Engineer: The starting design is a 92-residue minibinder against an Actinomycetes DNA-3-methyladenine glycosylase. How does it sit?

Target: MTDVFLTERFYARPVLEVARDLLGCVIAHSGVAVRLTEVEAYDGEHDPGSHAFRGRTPRTEAMYGPPGGLYVYFAYGMHFCANLVCRPEGQAAGVLLRAGEVVAGETVAVDRRMVRKKPSLGPDRQAIEIRPRDLACGPARLTTCLAIGRAENGLLTTSEGSAVKGLFPIDGVGRAAIMRQ

Starting binder: GEVARSFTFQAGSIRREAALDADGQLVSLKAADEDQPMEITRNEDGHYVFSNTELPNASASLVYDEEEELFVNDLFRNGELEQDFVYLAEEV

Analyst: Its sheet and loops lie against the target's Y73 to H79 stretch, while strand 8 runs past target G138 to R141. Every structure and binding effect here, however plausible, is computed rather than measured.

Engineer: In the first trial, binder L75 in strand 7 rests against target Y76 and H79. What is the expected outcome of L75V?

Analyst: Probably diminished binding. Valine keeps Y76 but loses H79, apparently being too short to span both.

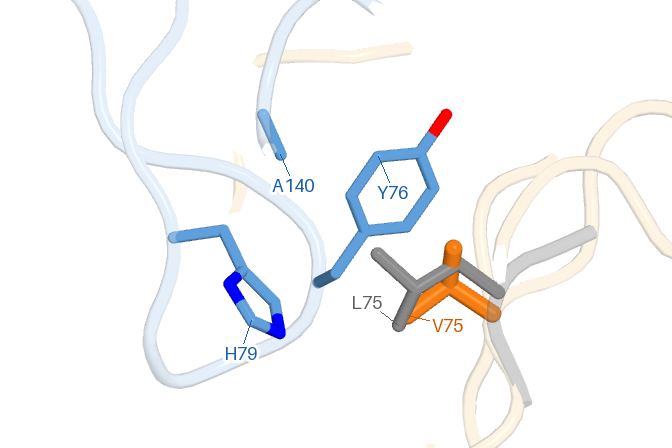
L75V near target Y76 and H79, with the old side chain gray, the new one orange and target residues blue. The close-ups each come from a single predicted structure, whose polar contacts are dashed; the discussion ignores those that don't recur across predictions.

Engineer: Binder R16 in strand 2 leans on target M78. With R16K, is the complex more or less stable?

Analyst: Less stable, by prediction. Lysine still touches M78 and hydrogen-bonds to its backbone, while binder E54 loses some packing with target F74. The cause is unclear.

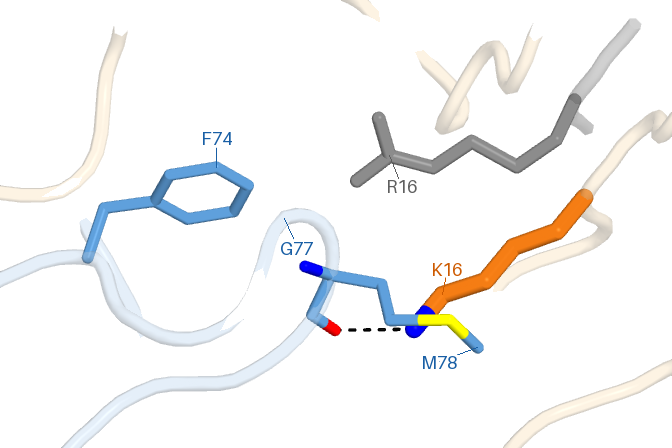
R16K with target F74, G77 and M78.

Engineer: Binder D84 in strand 8 forms a salt bridge with target R141. D84Q: keep or toss?

Analyst: Toss; predicted binding worsens greatly. No reliable bound arrangement emerges. Glutamine is longer and uncharged, which suggests the salt bridge anchors this strand.

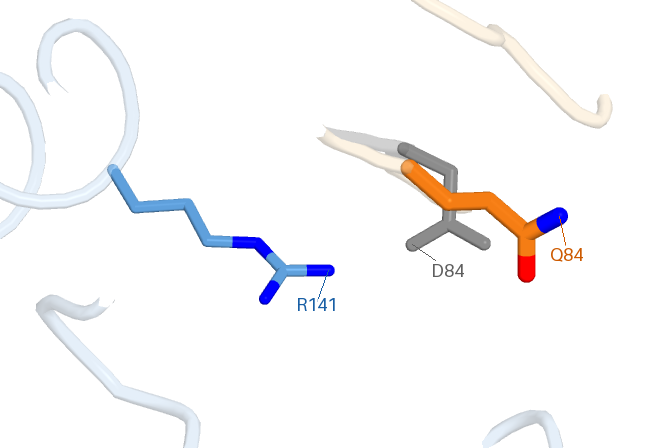
D84Q beside target R141.

Engineer: Binder A60 in strand 6 grazes target Y76. What does A60E do to the strength of the complex?

Analyst: Nothing notable is predicted, so the parent sequence stays. Glutamate meets Y76 and hydrogen-bonds to target G77's backbone, but binder F50 loses Y76. Gains and losses may cancel.

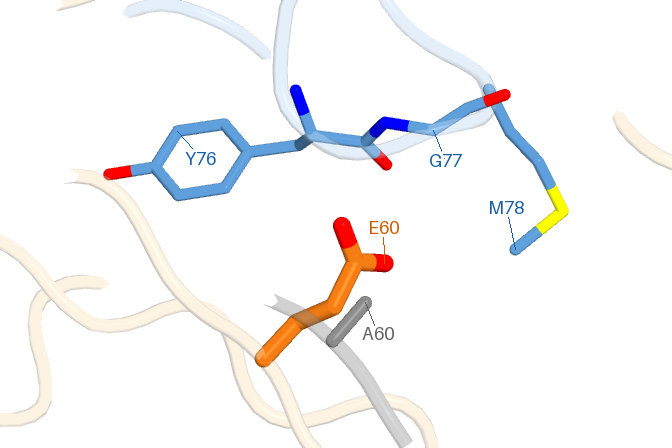
A60E with target Y76, G77 and M78.

Engineer: Now A60G comes with D84I, replacing the alanine near target Y76 and the aspartate paired with target R141. Is this the better binder?

Analyst: No, predicted far worse, with no trustworthy placement. The substitutions can't be separated, though losing the charge at 84 would fit the D84Q result.

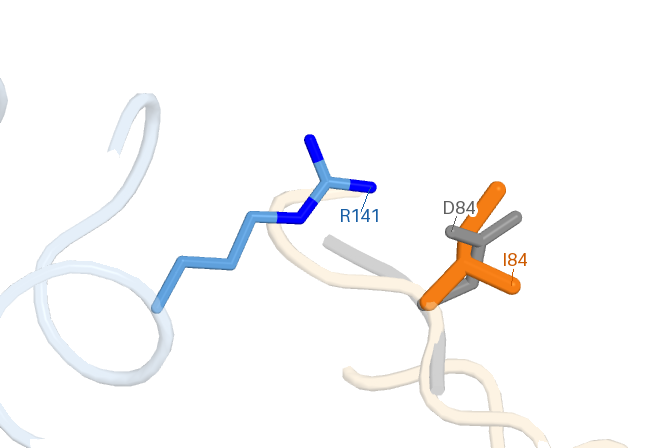
D84I, overlaid on the parent's pose, beside target R141.

Engineer: Binder loop residue T53 hydrogen-bonds to target Y76's backbone. What should we expect from T53D?

Analyst: Probably improved binding, and it enters the parent sequence. Aspartate nestles against target A75 and Y76 and bonds to the backbones of both Y76 and G77. A carboxylate accepts backbone hydrogen bonds well, which may steady this loop.

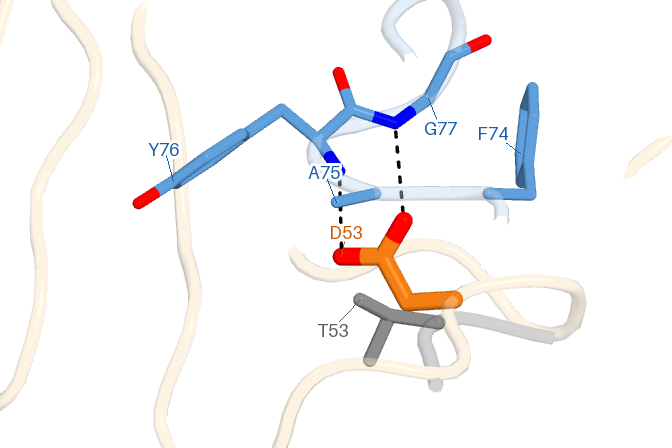
T53D along target F74 to G77.

Engineer: Binder loop residue E68 now just brushes target K118. Would E68D make the complex more or less stable?

Analyst: About equally stable in the prediction, so E68 stays. The shorter aspartate has no lasting contact, suggesting this edge contributes little.

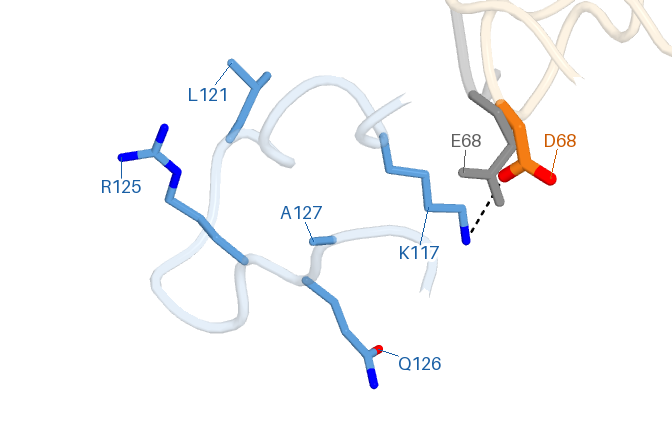
E68D near target K117 and R125.

Engineer: Binder loop residue E54 forms salt bridges with target R59 and R150, hydrogen-bonds to H51 and F74, and touches Y73. Keep or toss E54V?

Analyst: Toss; predicted binding worsens. Valine touches target H51, R59 and Y73, but the salt bridges and hydrogen bonds vanish, and neighboring binder D53 loses its bond to target G77. This arginine-flanked site seems to want an acid.

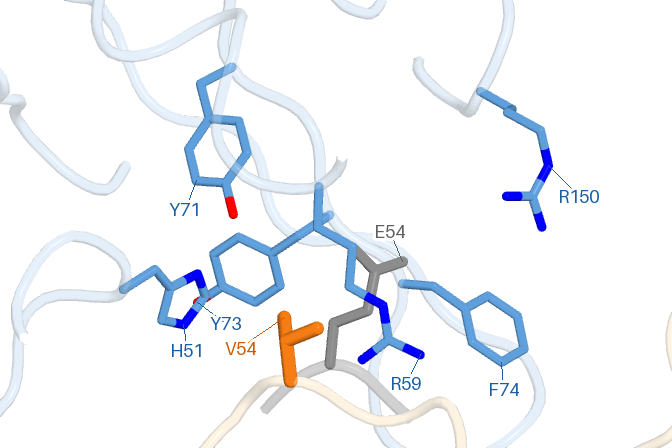
E54V among target H51, R59, Y73, F74 and R150.

Engineer: Binder F9 in strand 1 sits against target M78. How does F9Y affect the complex's strength?

Analyst: It weakens it greatly, by prediction. Tyrosine hardly reaches M78, and binder Y87 loses that contact too, although binder F50 gains it. The added hydroxyl may disturb a snug, nonpolar cluster.

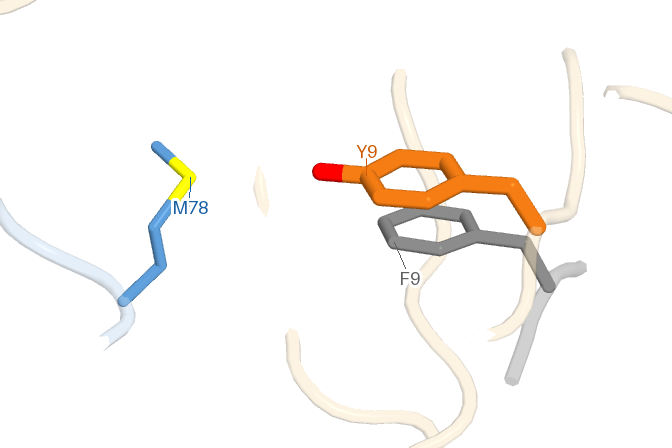
F9Y beside target M78.

Engineer: Next door, binder Q10 touches target M114. Is Q10E the better binder?

Analyst: No, predicted comparable, and it isn't adopted. Glutamate makes no consistent contact, so the M114 contact looks dispensable.

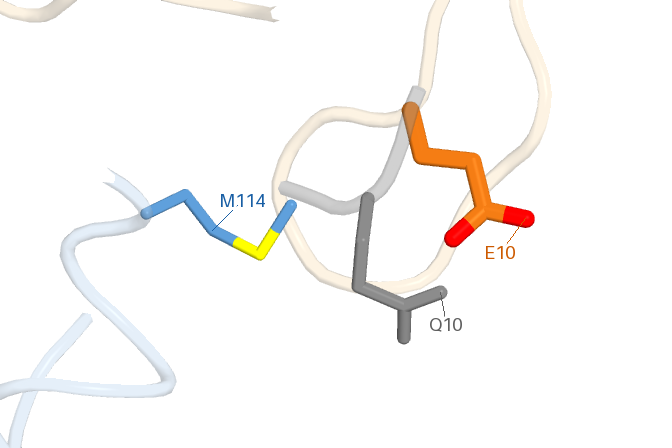
Q10E near target M114.

Engineer: Binder R77 in strand 7 skims target Y76, and L88 in strand 8 has no persistent partner at this point. What is expected of R77K with L88A?

Analyst: Probably improved binding; both join the parent sequence. Lysine lies near target R98, a like charge, and alanine only grazes target M114 and V115. These contacts don't explain the gain, and neither substitution can be credited alone.

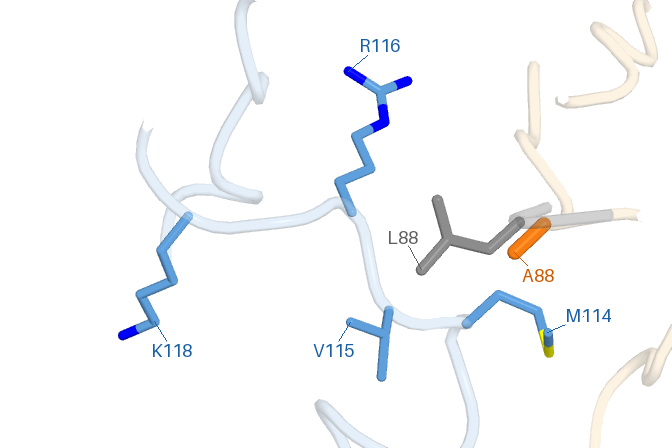
L88A near target M114, V115, R116 and K118.

Engineer: Binder F50 in strand 5 covers target Y76 and G77. Does F50V leave the complex more or less stable?

Analyst: Less stable, as modelled. Valine retains only G77. Binder D53 also loses its bond to G77, and binder Y87 its bond to target H79, so the large ring probably supports the surrounding contacts.

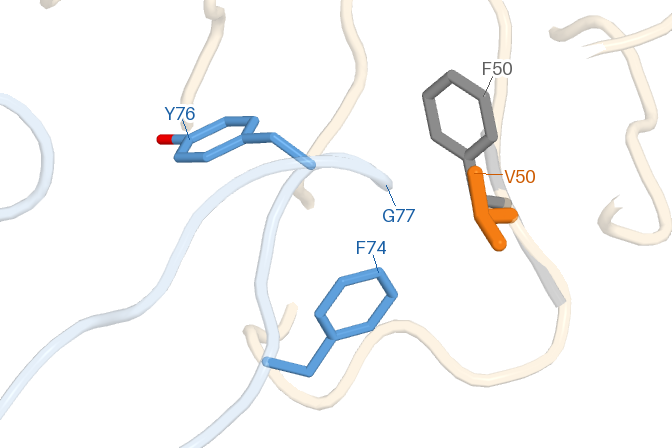
F50V with target F74, Y76 and G77.

Engineer: Binder Q83 in strand 8 lies along target G138 to A140, hydrogen-bonding to the A140 and R141 backbones. Q83E: keep or toss?

Analyst: Keep; predicted binding improves, making this the parent sequence. Glutamate makes the same contacts, and binder K77 gains a hydrogen bond to target Y42. Target P139 begins a helix, where exposed backbone NH groups plausibly favor a negative charge.

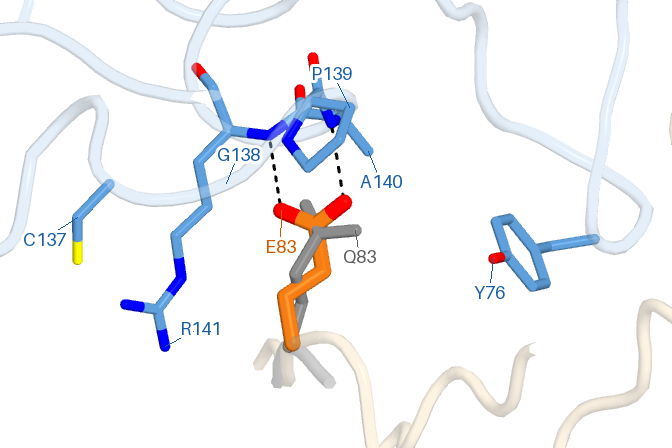
Q83E beside target C137 to R141.

Engineer: Binder D53 touches target A75 and Y76 and bonds to the Y76 and G77 backbones. What does reverting it, D53T, do to the strength?

Analyst: Nothing notable is predicted, so D53 stays. Threonine makes only glancing contacts, yet the earlier advantage of aspartate doesn't reappear. That benefit may depend on the surrounding sequence, and deserves some caution.

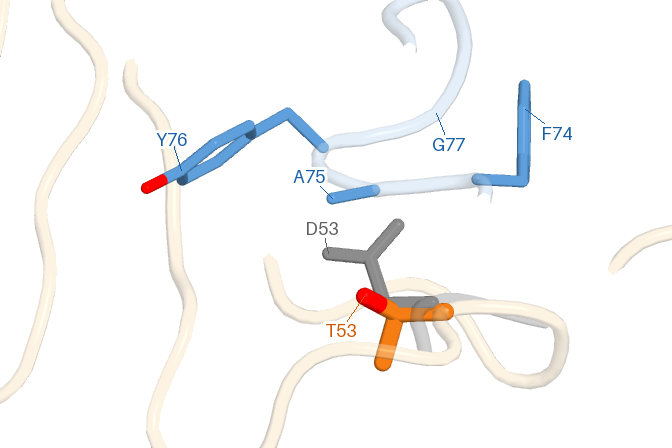
D53T along target F74 to G77.

Engineer: Binder V63 in strand 6 makes no regular target contact, while L75 spans target Y76 and H79. Is V63T with L75G the better binder?

Analyst: No, predicted worse. Threonine stays clear of the target, and glycine loses H79 and scarcely meets Y76. L75G is the likelier cause given L75V, but this trial doesn't isolate it.

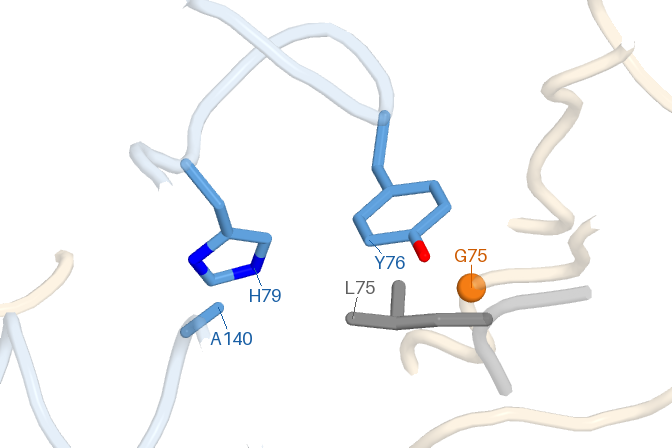
L75G near target Y76 and H79.

Engineer: Binder loop residue L55 rests on target Y73, A75 and Y76. What is the expected outcome of L55M?

Analyst: Probably unchanged binding, so leucine remains. Methionine reaches the same residues, suggesting that either nonpolar side chain fills this spot.

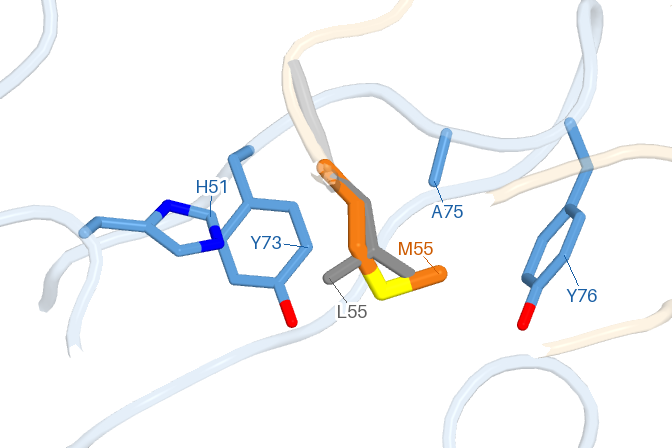
L55M with target H51, Y73, A75 and Y76.

Engineer: Which design comes out best overall?

Analyst: The one carrying T53D, R77K, Q83E and L88A. It is predicted to bind far better than the start, with a confidently modelled interface.

Final binder: GEVARSFTFQAGSIRREAALDADGQLVSLKAADEDQPMEITRNEDGHYVFSNDELPNASASLVYDEEEELFVNDLFKNGELEEDFVYAAEEV

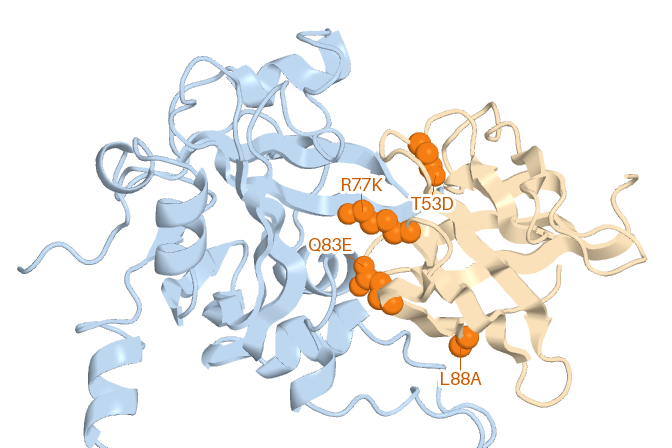
The final complex, with the target pale blue, the binder pale orange and side chains that differ from the start as orange spheres.

Engineer: So what does this target want from a binder?

Analyst: The predictions favor nonpolar packing around target Y76 to H79, flanked by well-placed acids. For packing, they favor phenylalanine at binder 9 against target M78, phenylalanine at 50 over Y76 and G77, and leucine at 75 spanning Y76 and H79. Binder 55 takes leucine or methionine, and 16 does better with arginine than lysine.

The favored acids are binder D84 against target R141, E54 between R59 and R150, E83 at the start of the helix and, less certainly, D53 on the Y76 and G77 backbone. Binder K77 and A88 are supported only as a pair, while 10, 60 and 68 tolerate the single substitutions tried. The predictions argue against removing the charge at binder 54 or 84, adding a hydroxyl at 9, and shrinking 50 or 75.